# Designing a minibinder for an actinomycete signal peptidase

An aspartate in a loop just past the end of a β-strand is the landmark of this site on an S26 family signal peptidase from Actinomycetes. Around it lie strand edges, nonpolar side chains and further loops. Every structure and outcome here is computed, and none has been confirmed by experiment.

Target sequence: MIRIAVVDGSSMAPTLRDGDRVLVRRTRRVRRGDITLIAMPAGWILKRVTGLPGDAGVPPGTYHVLGDNADASIDSREFGCVPAAWVYGVVVRLMASSSKPVSG

Starting binder: QPVGPGEIQAVPMKAIWTEELREANKKFHKLIVARDRGEPVDEAEYREAEDRFAAIFRRRVEAYQARRQ

Predicted structure:
Amino acid sequence: MIRIAVVDGSSMAPTLRDGDRVLVRRTRRVRRGDITLIAMPAGWILKRVTGLPGDAGVPPGTYHVLGDNADASIDSREFGCVPAAWVYGVVVRLMASSSKPVSG
Amino acid sequence: QPVGPGEIQAVPMKAIWTEELREANKKFHKLIVARDRGEPVDEAEYREAEDRFAAIFRRRVEAYQARRQ
Repeated sequence: MIRIAVVDGSSMAPTLRDGDRVLVRRTRRVRRGDITLIAMPAGWILKRVTGLPGDAGVPPGTYHVLGDNADASIDSREFGCVPAAWVYGVVVRLMASSSKPVSG
Repeated sequence: QPVGPGEIQAVPMKAIWTEELREANKKFHKLIVARDRGEPVDEAEYREAEDRFAAIFRRRVEAYQARRQ
């Protein structure tokens, strides 16, 4: 199942920028470095998985997650590792959203 | 950017992260960690902490979204 998420804010910059649309595949298969859509039970955020179950400091059944833009991101440094059950899926594609001229 | 029908808004955690939410998260996260370790966790305490975190989170997201209208 594929869903579209709209990025709001700059916590994943420069990888994902405000207003970008991404395709998210629903999956329980999460790998280190995946950008994940996470339900913070009553809302949605995007963060990169940087720690897997079994890593030092990552409890079983949880992931350590960070935004790519540390200065703009509240993430596991502040709120801790997230339950794996809260991860809806992984970003598989950035949809074309650039309005900037190319080639000049 | 408008959010279209069927699209999910991935909100910026920084815009909704308040001291109230931080404290609710701290309580809830301790219980999540304890349960994942297999430690005894008072189920009523867990449910109350989860509900409080969710309620505060929802209120913050709704307030954030309303300001963008």

The 69-residue binder lays a short strand between target strands and rests two helices on the neighbouring surface. Each variant is made from, and compared with, the best design so far, called the template. Target residues are identified as such; all others belong to the binder.

## Variant 1

Q: What follows from changing Gln1 to Ile and Pro2 to Ile in the N-terminal loop?

A: The variant ranks worse. Gln1 originally rests on target Gly19, and the Pro2 backbone hydrogen-bonds to target Arg21. Both new residues engage target Ile2 instead, while hydrogen bonds to target Arg3 and Asp8 disappear further along. The repositioned tail may disturb the strand that follows.

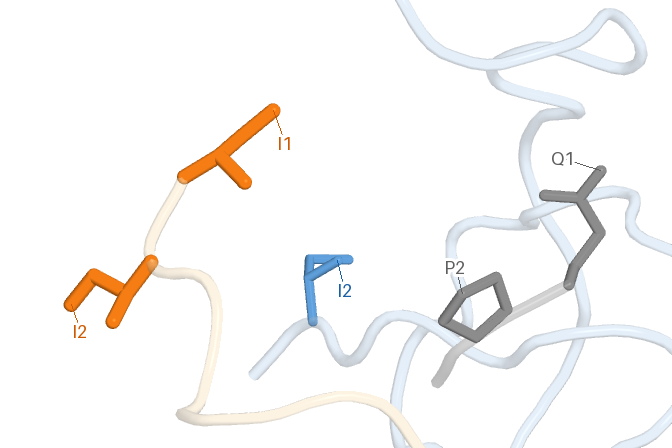
Gln1 to Ile and Pro2 to Ile near target Ile2, with the old binder laid onto the new pose, old side chains gray, new ones orange and the target blue. Only one of the repeated predictions is pictured each time, with dashes for its possible hydrogen bonds; some don't hold up in repeat predictions, and the text doesn't count them.

## Variant 2

Q: How does Pro12 to Ala, just after the strand, fare?

A: It gives a poorer predicted binder. Alanine touches target Asp8 as proline does, though Gln9 loses its hydrogen bond to that residue. Proline's ring restricts the backbone, so it may help shape the strand's exit.

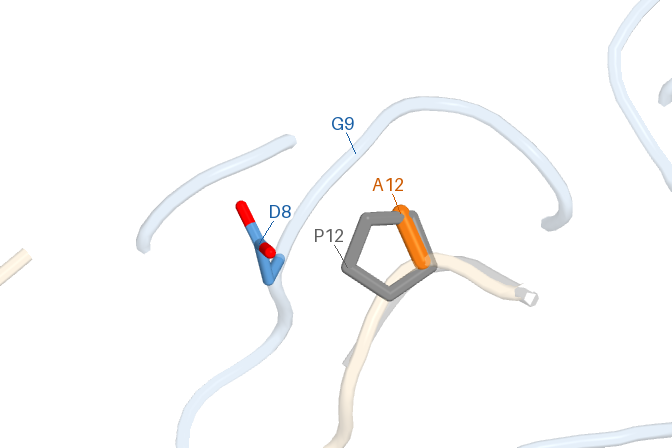
Pro12 to Ala beside target Asp8 and Gly9.

## Variant 3

Q: What is the effect of Gln9 to Arg in the strand with Phe28 to Leu in the first helix?

A: The pair is predicted to be tolerated, and the template stays. Arginine replaces a hydrogen bond to target Asp8 with a salt bridge, and leucine keeps phenylalanine's contact with target Trp86. Both positions retain their partners, which may explain the tie.

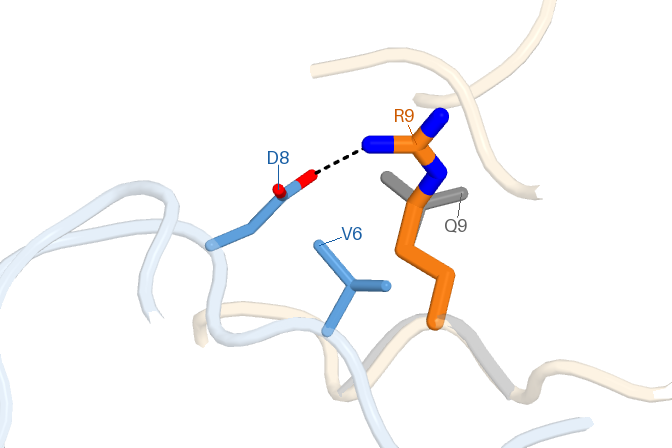
Gln9 to Arg with target Val6 and Asp8.

## Variant 4

Q: How do Ala10 to Trp in the strand and Phe57 to His in the second helix perform?

A: Together they are predicted to be severely damaging. Ala10 pairs with the backbone of target Val6 and Asp8 and fits against target Ile45 and Leu46. Tryptophan touches more residues, but that pairing is disrupted and Glu7 leaves target Ile4 and Val6. His57 stays by target Met40 and adds a hydrogen bond to the backbone of target Ala42. The bulky indole probably displaces the strand, although neither substitution is tested alone.

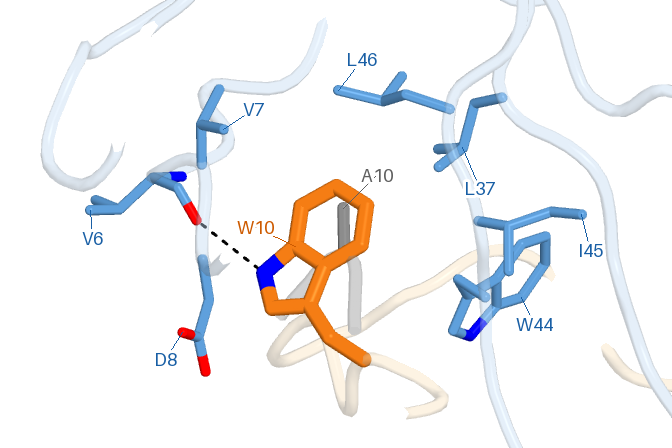
Ala10 to Trp among target Val6, Asp8, Trp44, Ile45 and Leu46.

## Variant 5

Q: What does Val11 to Asp do in the strand?

A: It ranks far worse. Val11 pairs with the backbone of target Trp44, whereas the variant cannot be placed reliably on the target. Aspartate is a poor strand former and costly to shield from water, and either property could be responsible.

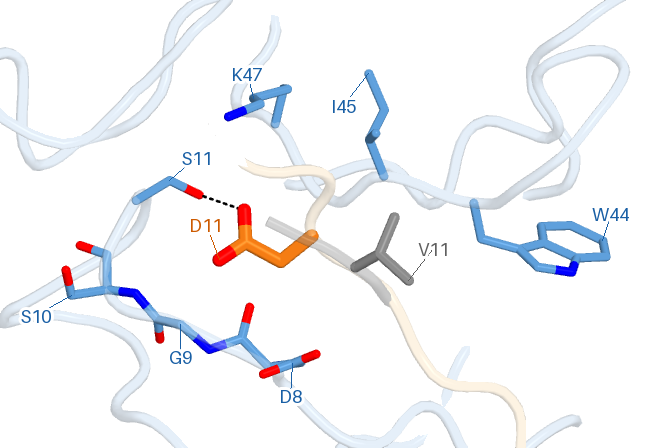
Val11 to Asp near target Asp8, Trp44, Ile45 and Lys47.

## Variant 6

Q: What comes of Met13 to His in the loop after the strand, plus Asn25 to Met in the first helix?

A: They are predicted to impair binding greatly. In the template, Met13 lies against target Ile74 and Phe79, and Asn25 hydrogen-bonds to the latter's backbone. The variant's placement is too uncertain to interpret. A polar ring may suit that nonpolar patch badly, and methionine cannot replace asparagine's hydrogen bond, but the two effects cannot be separated.

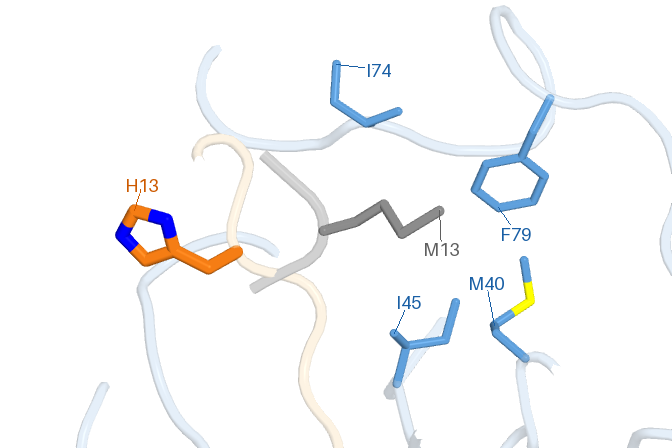
Met13 to His, laid onto the earlier design's pose, with target Met40, Ile45, Ile74 and Phe79.

## Variant 7

Q: How does Phe57 to Met in the second helix fare?

A: It is predicted to be advantageous and enters the template. Both side chains contact target Met40, Ala42 and Gly43, so the partners alone do not explain the gain. Flexible methionine may follow this turn in the target more closely than a rigid ring can.

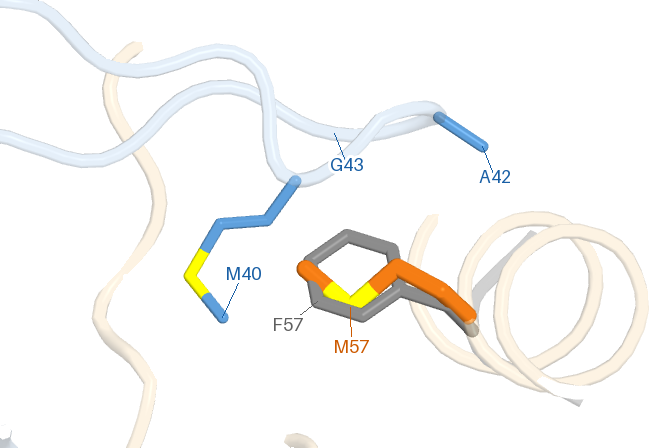
Phe57 to Met against target Met40, Ala42 and Gly43.

## Variant 8

Q: What is the effect of the loop substitution Met13 to Ala?

A: The variant is inferior by the score. Methionine spans target Met40, Ile45, Ile74 and Phe79, while alanine only grazes the isoleucines. Ala10 also loses contact with target Ile45. This hydrophobic patch appears to need a long nonpolar side chain, consistent with variant 6.

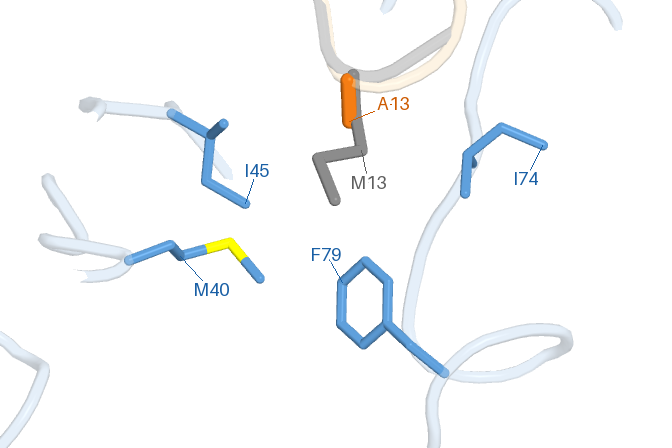
Met13 to Ala among target Met40, Ile45, Ile74 and Phe79.

## Variant 9

Q: How do Lys14 to Tyr in the same loop and Glu50 to His in the second helix perform?

A: They yield a better predicted binder, and both are carried forward. Lys14 hydrogen-bonds to the backbone of target Asp71 and touches target Ala72 and Ile74. Tyrosine bonds instead to the backbone of target Ser10 and lies against target Ser11 and Ala72. His50 reaches target Pro41, where glutamate has no consistent contact. Either substitution could supply the gain.

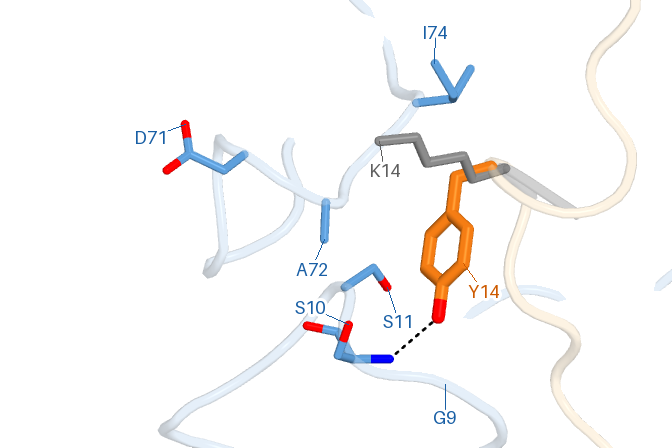
Lys14 to Tyr with target Ser10, Ser11, Asp71, Ala72 and Ile74.

## Variant 10

Q: What follows from Glu7 to Ile, just before the strand, with His29 to Val in the first helix?

A: The result is a much poorer predicted binder. Isoleucine keeps contact with target Ile4 but gives up target Val6 and the salt bridge to target Arg21. Valine touches target Pro83 and Trp86, abandoning histidine's contact with target Gly80 and hydrogen bond to the backbone of target Cys81. Nonpolar contacts seem a poor exchange for these polar ones, though each position's share is unknown.

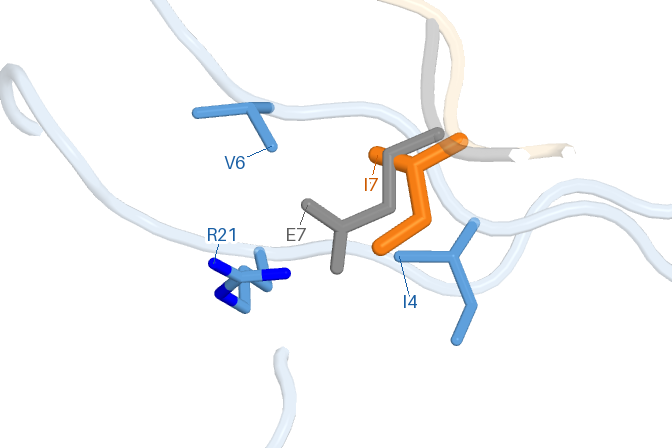
Glu7 to Ile near target Ile4, Val6 and Arg21.

## Variant 11

Q: What happens with the reversal Tyr14 to Lys, together with Gln65 to Arg in the second helix?

A: The ranking is about the same, and the template keeps Tyr14. Lysine recovers its earlier contacts with target Asp71 and Ile74, and neither residue at position 65 engages the target steadily. Position 14 apparently accepts either arrangement, which hints, without proof, that His50 contributes in variant 9.

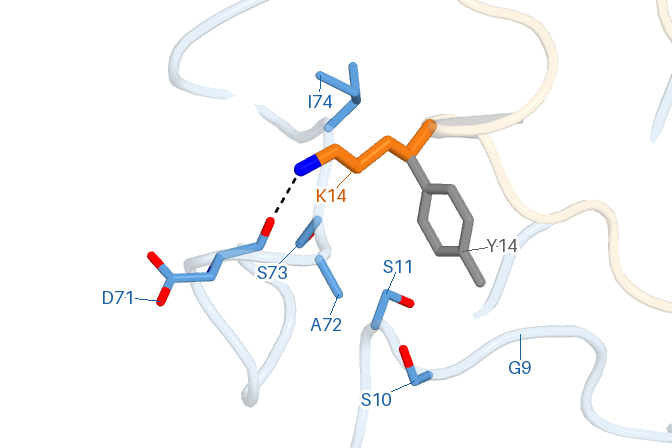
Tyr14 to Lys with target Ser10, Ser11, Asp71, Ala72 and Ile74.

## Variant 12

Q: How do Gln9 to Val in the strand and Gly38 to Lys between the helices fare?

A: They are level with the template by the score and are not adopted. Valine loses the hydrogen bond to target Asp8 and only brushes the target, while position 38 has no lasting contact before or after. Gln9's hydrogen bond looks dispensable.

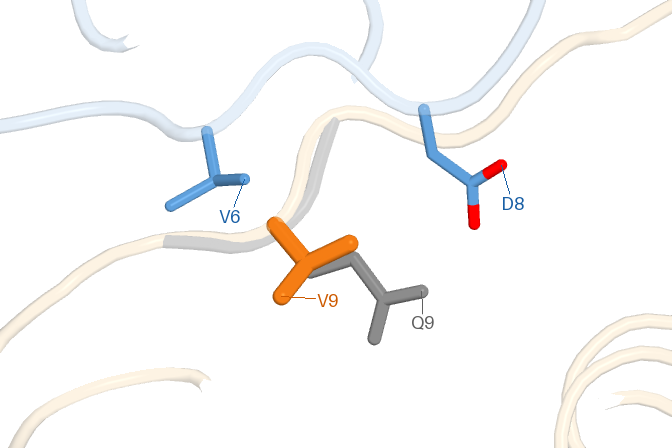
Gln9 to Val beside target Val6 and Asp8.

## Variant 13

Q: What comes of Glu7 to Val before the strand and Arg58 to Lys in the second helix?

A: The pair is predicted to impair binding. Val7 retains only target Ile4, and target Arg21 loses both its salt bridge and its hydrogen bond with Pro2. Strand hydrogen bonds to target Asp8 also vanish. Lys58 scarcely reaches target Ala42, on which arginine rests. The lost salt bridge, shared with variant 10, is a plausible cause.

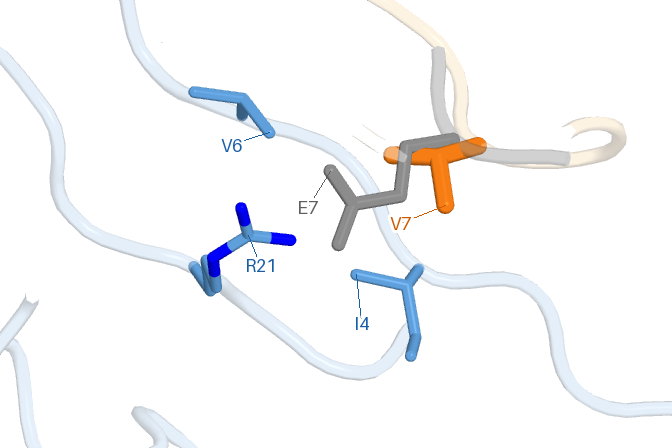
Glu7 to Val near target Ile4, Val6 and Arg21.

## Variant 14

Q: What do Pro2 to Asp and Glu7 to Lys do in the N-terminal loop?

A: They are predicted to be highly damaging. Lys7 still touches target Ile4 and Val6 but puts a positive charge beside target Arg21. Asp2 lacks proline's backbone hydrogen bond to that arginine and only skims target Ile2. Repulsion in place of attraction probably contributes, although it is not isolated here.

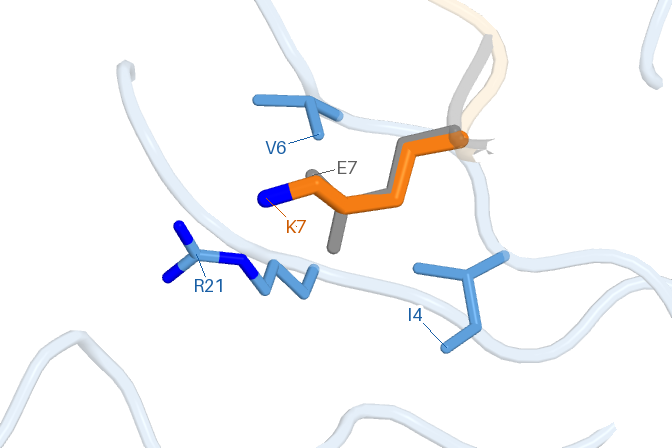
Glu7 to Lys near target Ile4, Val6 and Arg21.

## Variant 15

Q: How does Gln9 to Val perform alone?

A: It is predicted to be neutral, leaving the template unchanged. Valine again forfeits the hydrogen bond, making only glancing contact with target Val6, Asp8 and Trp44. With glutamine, arginine and valine all tolerated, this side chain seems to carry little of the interface.

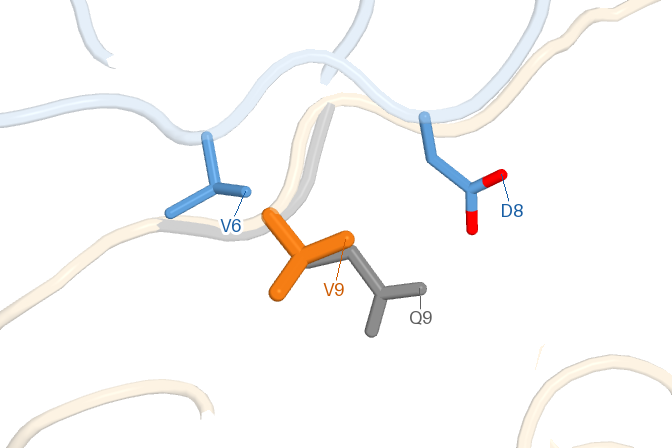
Gln9 to Val with target Val6 and Asp8.

## Variant 16

Q: What is the effect of Gln9 to Val combined with Asp36 to Leu in the first helix?

A: The variant is superior by the score and becomes the template. Val9 behaves as before, and its neutrality alone points to Leu36, at least in this pairing. Asp36 sits at the fringe of target Pro60, Gly61 and Thr62; leucine does likewise and also approaches target Pro83. Elsewhere, Gln1 gains contact with target Arg21. These light contacts explain little, though removing a charge beside an uncharged, proline-rich surface may help.

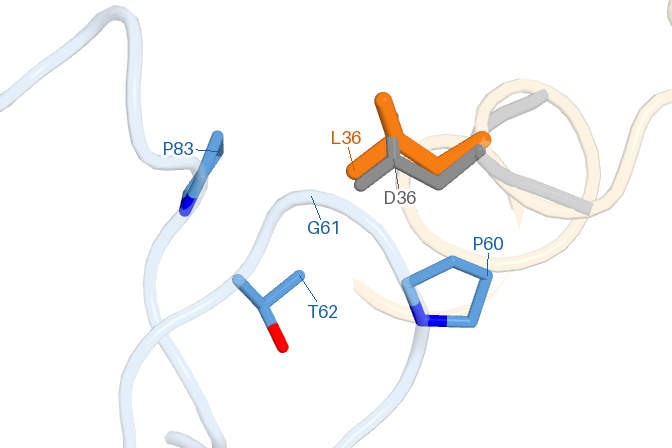
Asp36 to Leu near target Pro60, Gly61, Thr62 and Pro83.

## The final design

Variant 16 is the best overall and ranks far better than the start. It carries Gln9 to Val, Lys14 to Tyr, Asp36 to Leu, Glu50 to His and Phe57 to Met.

Final binder: QPVGPGEIVAVPMYAIWTEELREANKKFHKLIVARLRGEPVDEAEYREAHDRFAAIMRRRVEAYQARRQ

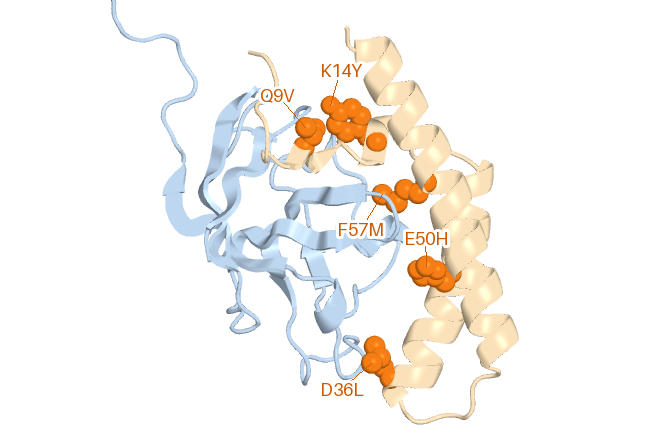
The final complex, with the target pale blue, the binder pale orange and side chains that differ from the start as orange spheres.

## What this target wants

The predictions favor a strand whose Ile8, Ala10 and Val11 pair with the backbone of target Ile4, Val6, Asp8 and Trp44, apparently best with a small residue at 10 and a nonpolar strand former at 11. Around it, they favor glutamate at 7 facing target Arg21, proline at 12, and a long hydrophobic side chain at 13. Tyr64 and Arg68 hold target Asp8 in the model but are untested.

On the helices, the preferred design keeps Asn25 and His29 hydrogen-bonded to the target backbone, with methionine at 57 and histidine at 50 against the turn around target Pro41, and leucine at 36. Positions 9 and 14 allow some choice.

The predictions argue against aspartate at 11 and alanine at 12 or 13. Less directly, from paired substitutions, they also disfavor bulk at 10, histidine at 13, isoleucines at the N-terminus, and removing or reversing the charge at 7.